# A nanobody against 7-carboxy-7-deazaguanine synthase: side chains at the predicted interface

## Sequences and site

Target, 7-carboxy-7-deazaguanine synthase from Nitrososphaerota (possibly one domain of it): MAKYVQSLKIPTYLESACFDSNKFKYVLPFIDFVKIELKTVDSDFVDSKHYPNLIENALDCLRHSITSKKITYIKIVVSSKTKEEPFKKLLSAIFKVASKEDLAGFIIQPTYGISEPSLENLLNLYDIVYPYYKNVRIIPQLQKLMGAR

Starting nanobody, the first parent: QVQLQESGGGLVQAGGSLRLSCAASGGALDLIAKAWFRQAPGKAREFAAGIIGNGLLIDYEDSVKGRFTISRDNAKNTMYLQMNSLKPEDTAVYYCAASYFVRIDSLFPEETLTYWGKGTQVTVSS

Co-folded model of the target and the binder:
Amino acid sequence: MAKYVQSLKIPTYLESACFDSNKFKYVLPFIDFVKIELKTVDSDFVDSKHYPNLIENALDCLRHSITSKKITYIKIVVSSKTKEEPFKKLLSAIFKVASKEDLAGFIIQPTYGISEPSLENLLNLYDIVYPYYKNVRIIPQLQKLMGAR
Amino acid sequence: QVQLQESGGGLVQAGGSLRLSCAASGGALDLIAKAWFRQAPGKAREFAAGIIGNGLLIDYEDSVKGRFTISRDNAKNTMYLQMNSLKPEDTAVYYCAASYFVRIDSLFPEETLTYWGKGTQVTVSS
Repeated sequence: MAKYVQSLKIPTYLESACFDSNKFKYVLPFIDFVKIELKTVDSDFVDSKHYPNLIENALDCLRHSITSKKITYIKIVVSSKTKEEPFKKLLSAIFKVASKEDLAGFIIQPTYGISEPSLENLLNLYDIVYPYYKNVRIIPQLQKLMGAR
Repeated sequence: QVQLQESGGGLVQAGGSLRLSCAASGGALDLIAKAWFRQAPGKAREFAAGIIGNGLLIDYEDSVKGRFTISRDNAKNTMYLQMNSLKPEDTAVYYCAASYFVRIDSLFPEETLTYWGKGTQVTVSS
């Protein structure tokens, strides 16, 4: 699939919230860089009754990315509604699956437009991640390139 | 740098067929995600068909499913869109797009596609 790219060494990237973990696993062999997108239960983007399946799928994809030795990033999308305790619980679950050495980076991404978190909220969440993983960054949505919404 | 060029557009009667080509140049690049988008007069640009790798995953917009077929020629680094049973509502400018980036939850979000062609006009007369 990517044999042309190998002659040029252009990397391939996969980003997924793992709604379909089978598709993730099917594509994974052809990927160099993986970003696993995770959300807390209080996210505006997550139906609470579907959250347990979503999180279990995402953690399974994280596990597969690590065992496949892919360069693996975590991204958590946060909003003004993101509470500390669900966030800490998610971090605990992540670091049961991954060690510090398994990850290439950890991204906190604020929502844009609706329910945007304050700088204070973001810095607090950053402080919660830092003891687990020092290479944590706050990276806003690119919004992005569009200027829309 | 990757450059994309569409060809094969034109005027065709309803019920007819056209085959669009998208050639990648500017280096020997095999982009993992490739798609066709279309923009009808007065409408927003919309996804039509997409392919990951050499057919690993293929997706179609519902209105073209069964009539359009996306395919790829590895040797030529070219993607095709075979359009059969064309309707007047298929009239649009067709754009090819590509990226090194895959997002499999929504396979071909317009904002994730890095490279775009200039488009080719398809006109379907009644």

The target enzyme belongs to the pathway that makes 7-deazapurines such as queuosine. Every structure and every outcome below comes from computation, and none has been measured in the laboratory.

The site combines a strand, Thr12 to Ser16, with a helix that presents Lys23, Phe24, Tyr26 and Val27. Loops add Ile10, Ala17, Phe19, Phe30 and Ile31. Much of this surface is nonpolar, but two acids, Glu15 and Glu37, lie within it.

In the starting design, the nanobody's CDR3 runs along the target strand. Tyr100 and Val102 hold it there through backbone hydrogen bonds, Phe101 covers Tyr13 and Glu15, and Arg103 forms salt bridges with Glu15 and Glu37. Ile104 reaches Leu14, Lys23 and Phe24, while Asp105 hydrogen-bonds around Ser16 and Ala17. Leu56 and Leu57 in CDR2 cover the helix, and Leu29 and Ile32 in CDR1 touch the strand and its neighbouring loop.

## CDR3 along the target strand

The design Y100F + F101Y + R103D is expected to help, and it becomes the parent. Phe100 keeps its predecessor's contact with Ile10 and the backbone pairing with Tyr13. Tyr101 still covers Tyr13 and Glu15 and adds a hydrogen bond to Glu15, a likely benefit of the new hydroxyl. Asp103 gives up both salt bridges of Arg103 and only grazes Glu15. The whole binder also shifts, so the gain can't be assigned to any one substitution.

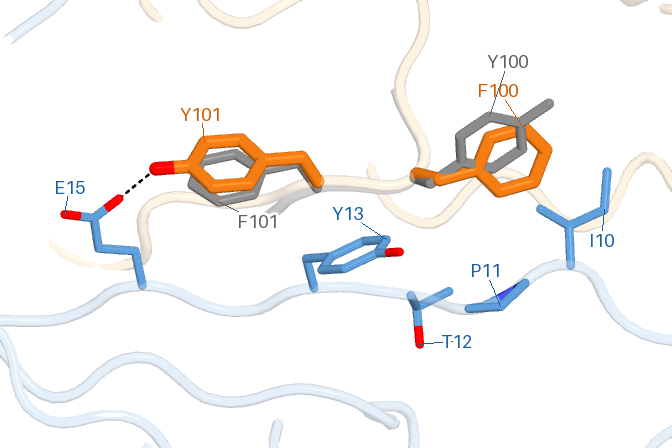
Y100F and F101Y near target residues Ile10, Pro11, Thr12, Tyr13 and Glu15, with the old side chains in gray, the new ones in orange and the target in blue. Here and below, any dashes link polar atoms that lie close in one sampled model; the description keeps to bonds found in a majority of the models.

A28T + L29F + V102L, spanning CDR1 and CDR3, is expected to hurt, so the parent stays. Since the shift, residue 29 no longer touches the target, and neither Thr28 nor Phe29 makes contact. Leu102 repeats what Val102 does: it lies against Leu14 and pairs through its backbone with Tyr13 and Glu15. The contacts don't explain the loss.

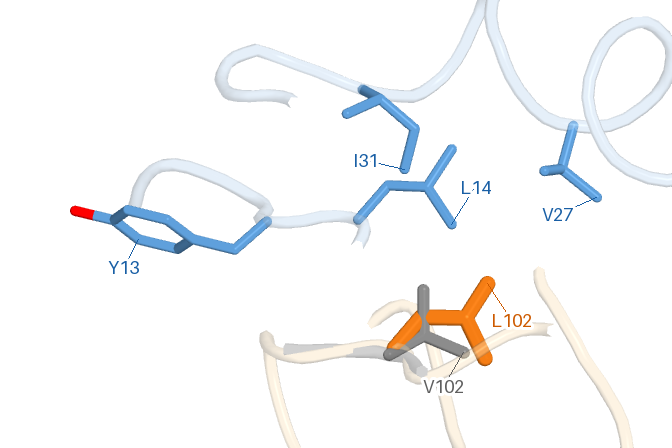
V102L near target residues Tyr13, Leu14, Val27 and Ile31.

I104L, a single substitution in CDR3, is expected to help and is carried forward. Ile104 sits among Leu14, Ser16, Lys23 and Val27 on the target, with a backbone hydrogen bond to Glu15. Leu104 keeps that bond and its contacts with Leu14 and Ser16, but trades Lys23 and Val27 for Phe24. The two side chains are equally greasy and differ only in shape, so the likely reason is a better fit in this mostly nonpolar spot. The gain comes even though Asp103 now sits near Glu15, acid beside acid.

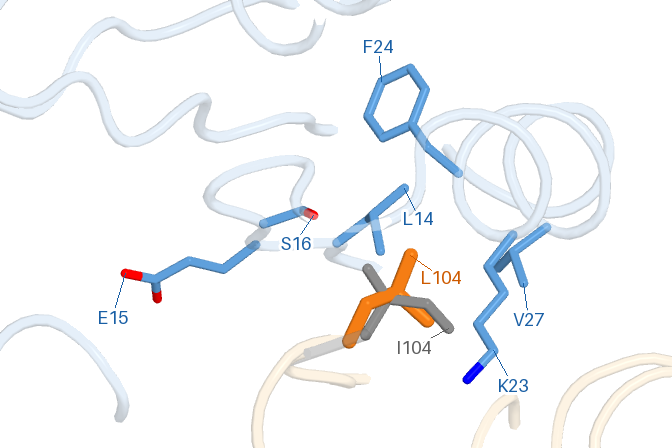
I104L near target residues Leu14, Glu15, Ser16, Lys23, Phe24 and Val27.

## CDR1 and CDR2 beside the helix and the Phe30 loop

L29S + I58T changes one residue in CDR1 and one in CDR2. The pair is expected to help, and the design becomes the new parent. Neither position touches the target before or after. Both substitutions replace a greasy side chain with a small polar one, and the only change at the interface is that Asp105 now rests against Ala17. The contacts therefore give no direct reason for the gain, and the two substitutions can't be separated.

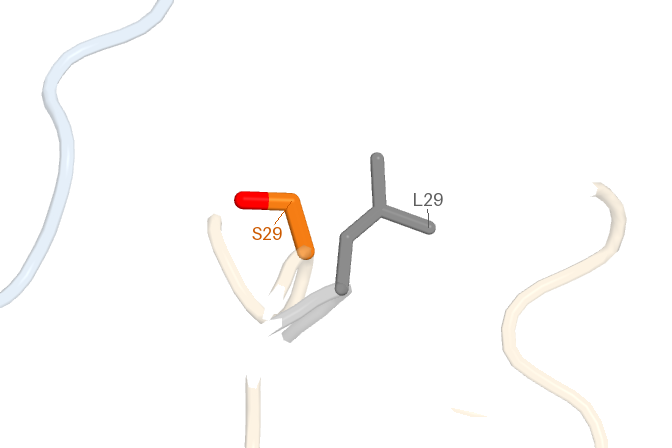
L29S, with no target residue close enough to be drawn.

I32F + V102L + D105Y is expected to hurt badly, and the parent is kept. In the parent, Ile32 nestles against Val27, Phe30 and Ile31. Val102 pairs with the strand, and Asp105 hydrogen-bonds to the backbone of Ala17 while touching Phe19. The variant has no reliable predicted placement on the target, so its new contacts can't be read. One plausible factor is that tyrosine at 105 lacks the acid that reaches Ala17, but three changes arrive together and the blame stays shared.

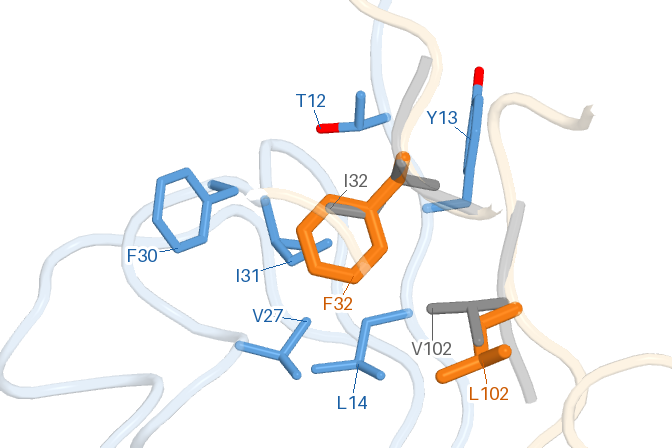
V102L and I32F laid onto the earlier design's pose, near target residues Thr12, Tyr13, Leu14, Val27, Phe30 and Ile31.

A28S + L56E is expected to make almost no difference, and the parent stays. Residue 28 is clear of the target with either side chain. At 56, in CDR2, glutamate lies against Tyr26 just as leucine does. Glutamate is probably long enough to preserve that contact, with its charge left near the edge of the interface.

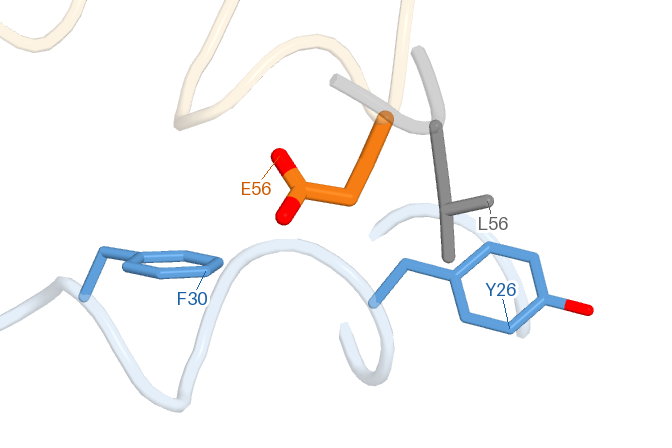
L56E near target residues Tyr26 and Phe30.

## CDR2 and CDR3 together

L56D + F100V + Y101H is expected to hurt, leaving the parent in place. Asp56 still touches Tyr26 and gains a hydrogen bond to it through its own backbone. Val100 keeps Ile10 and the pairing with Tyr13, and also meets Thr12. His101 stays on Tyr13 but loses Glu15 altogether, including the hydrogen bond made by Tyr101. That lost bond is a reasonable suspect, though Asp105 also leaves Ala17 and the three substitutions can't be told apart.

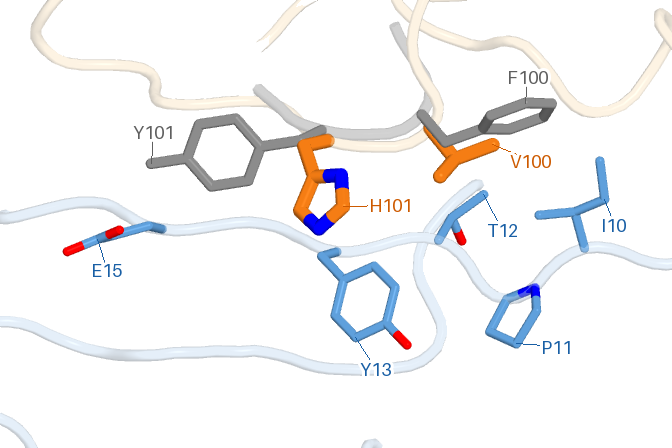
F100V and Y101H near target residues Ile10, Pro11, Thr12, Tyr13 and Glu15.

N54G + D103Y is also expected to hurt, and the parent is unchanged. Asn54, in CDR2, rests on Phe30. Glycine has no side chain to do the same, and nearby Leu56 loses Tyr26 as well. In CDR3, Tyr103 removes the acid beside Glu15 and lies against that residue instead. Easing this repulsion doesn't rescue the design, and the thinner CDR2 contact may be why.

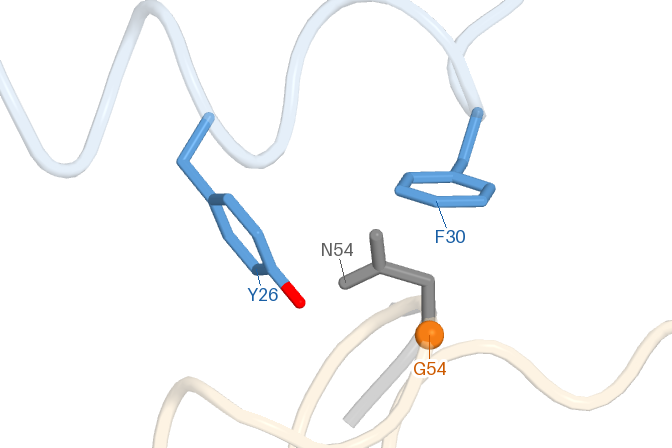
N54G near target residues Tyr26 and Phe30.

L56P + Y101L + D105R is expected to hurt badly, so the parent holds. The parent's Leu56 covers Tyr26, its Tyr101 hydrogen-bonds to Glu15, and its Asp105 bonds to the backbone of Ala17. No trustworthy placement is predicted for the variant. Asp105 sits near Glu37, another acid, so charge alone might seem to favor arginine there. The prediction gives no support to that idea, although the other two substitutions may share the blame.

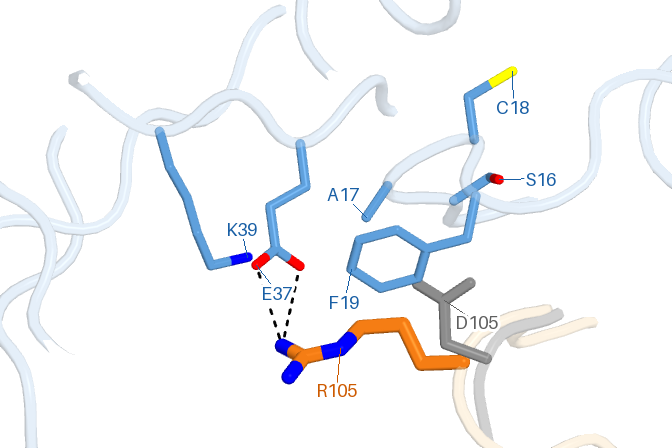
D105R near target residues Ser16, Ala17, Cys18, Phe19, Glu37 and Lys39.

D103E + D105N makes two small changes in CDR3, and it too is expected to hurt badly. The parent remains. Glu103 keeps the negative charge on a longer side chain, while Asn105 is close to aspartate in size but uncharged. Again the binder has no dependable predicted position, so the contacts can't show which change matters. The result is at least consistent with a need for the acid itself at 105.

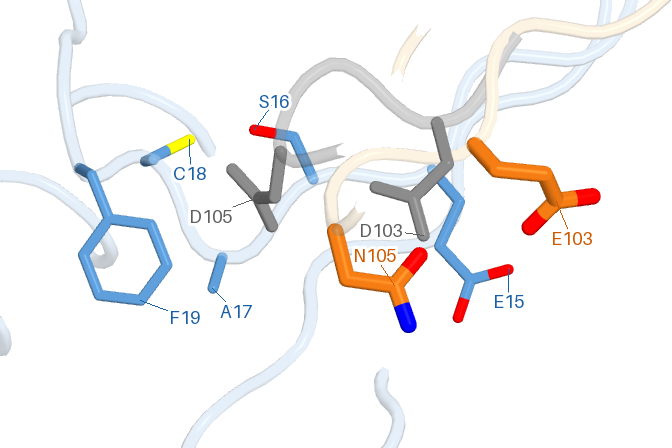
D105N and D103E laid onto the earlier design's pose, near target residues Glu15, Ser16, Ala17, Cys18 and Phe19.

N54V + F100M is expected to hurt, and the parent carries on. On paper little is lost: Val54 still touches Phe30, while Met100 keeps Ile10 and the backbone pairing with Tyr13 and adds Thr12. The listed contacts don't account for the drop. Methionine does lack the aromatic ring of Phe100, which may matter, but the change at 54 clouds the reading.

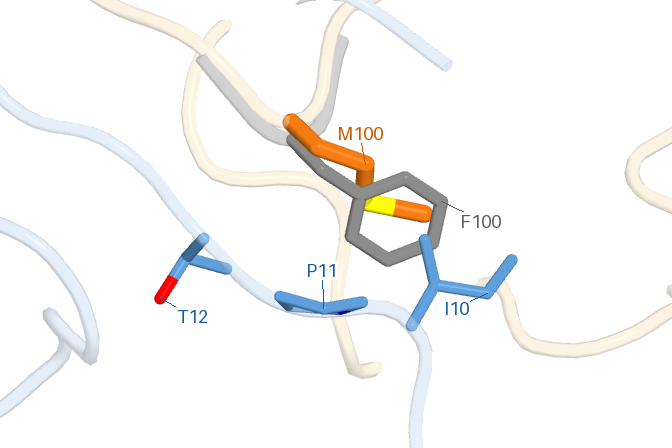
F100M near target residues Ile10, Pro11 and Thr12.

## CDR1 and the length of CDR3

I32P, alone in CDR1, is expected to hurt, and the parent stays. Ile32 fills a nonpolar corner formed by Val27, Phe30 and Ile31. Pro32 keeps only Ile31 and turns to Thr12. New contacts from Leu31 to Ile10 and from Phe100 to Tyr13 don't make up for it. The likely cause is the lost nonpolar cover over Val27 and Phe30.

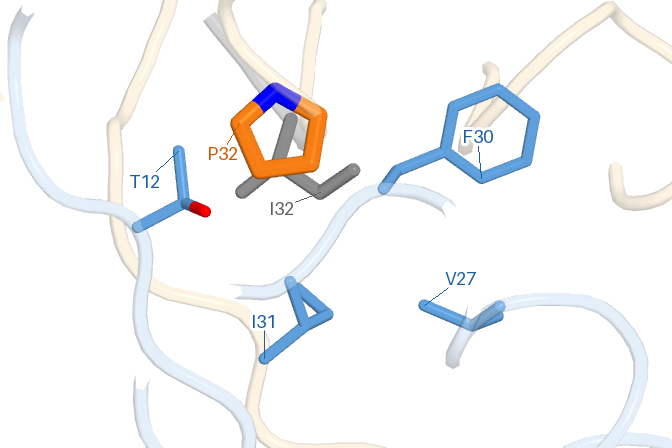
I32P near target residues Thr12, Val27, Phe30 and Ile31.

G27D + Y101T is expected to hurt, so the parent is retained. Asp27, in CDR1, makes a fuller contact with Ile10 than glycine does. Thr101 still touches Tyr13 but no longer reaches Glu15, and the hydrogen bond there disappears. Threonine is much smaller than tyrosine, which probably explains the lost reach, though G27D may contribute to the outcome.

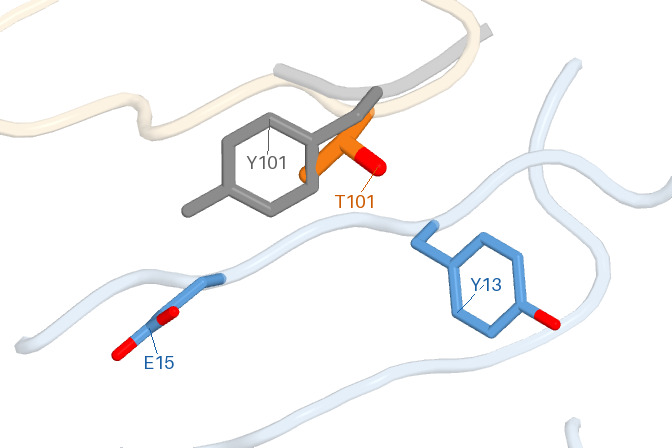
Y101T near target residues Tyr13 and Glu15.

L113F, a lone substitution at the far end of CDR3, is expected to hurt, and the parent stands. Neither leucine nor phenylalanine touches the target from here. Elsewhere, Phe100 gains Tyr13 and Asp105 loses its contact with Ala17. These small changes don't clearly explain the result.

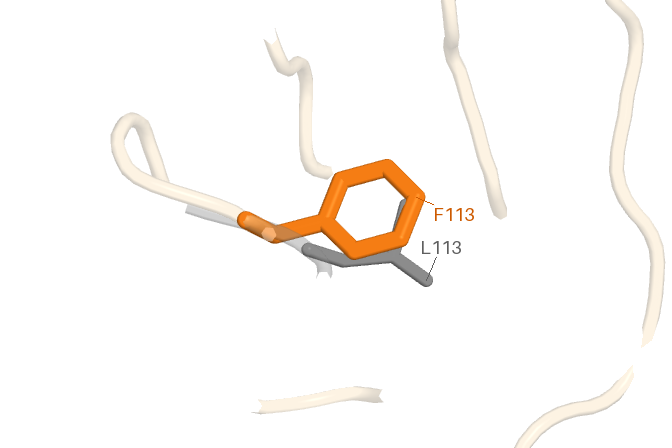
L113F, with no target residue close enough to be drawn.

L104D, again a single substitution, is expected to hurt, and the parent is kept. Leu104 lies among Leu14, Ser16, Lys23 and Phe24. Asp104 holds on to Leu14, Ser16 and the backbone bond to Glu15, and it gains hydrogen bonds to Ser16 and to the backbone of Phe24. It gives up its nonpolar contact with Lys23 and Phe24, however. The likely lesson is that new polar bonds don't repay the loss of a greasy side chain here.

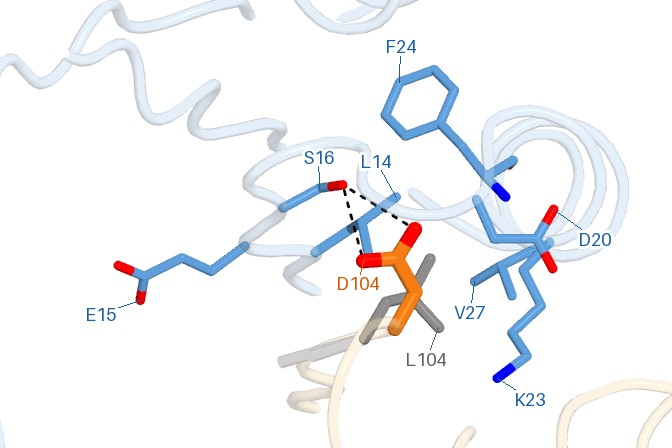
L104D near target residues Leu14, Glu15, Ser16, Asp20, Lys23, Phe24 and Val27.

## The complete interface

The best design overall is the parent that emerges from L29S + I58T. It carries L29S, I58T, Y100F, F101Y, R103D and I104L, and is predicted to be a far better binder than the starting design.

Best design: QVQLQESGGGLVQAGGSLRLSCAASGGASDLIAKAWFRQAPGKAREFAAGIIGNGLLTDYEDSVKGRFTISRDNAKNTMYLQMNSLKPEDTAVYYCAASFYVDLDSLFPEETLTYWGKGTQVTVSS

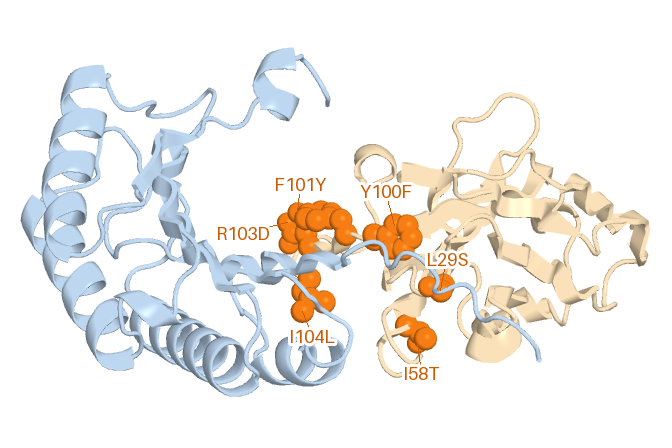
The whole complex, with the target in pale blue, the binder in pale orange and the side chains that differ from the start as orange spheres.

## What this target wants from a binder

The predictions favor a CDR3 that pairs with the target strand and places a different kind of side chain at each step. Position 100 appears to want an aromatic residue over Ile10, since the designs with valine or methionine there both fall back, each alongside other changes. Position 101 favors tyrosine, which covers Tyr13 and hydrogen-bonds to Glu15. Histidine and threonine lose that bond, again in combined designs. Valine at 102 is the safer choice, as leucine appears only in designs that lose ground.

Position 104 gives the clearest evidence, because its substitutions are tested alone: leucine is favored over both isoleucine and aspartate. Position 105 favors aspartate, which bonds to the backbone of Ala17. Tyrosine, arginine and asparagine all coincide with the loss of a reliable placement, though never as the only change. Position 103 is less certain. Aspartate belongs to the best design despite its closeness to Glu15, and neither tyrosine nor glutamate improves on it in combination.

Around the helix and the Phe30 loop, the predictions favor isoleucine at 32, where proline alone does harm. They also favor asparagine at 54 and leucine at 57, although 54 is tested only in pairs and 57 not at all. Position 56 seems more forgiving, since glutamate passes there with little effect.

The choices to avoid are a charged side chain at 104, the loss of the acid at 105, and short side chains at 101. Residues away from the target also deserve care: L113F is expected to hurt without touching it, while L29S + I58T helps from a similar distance.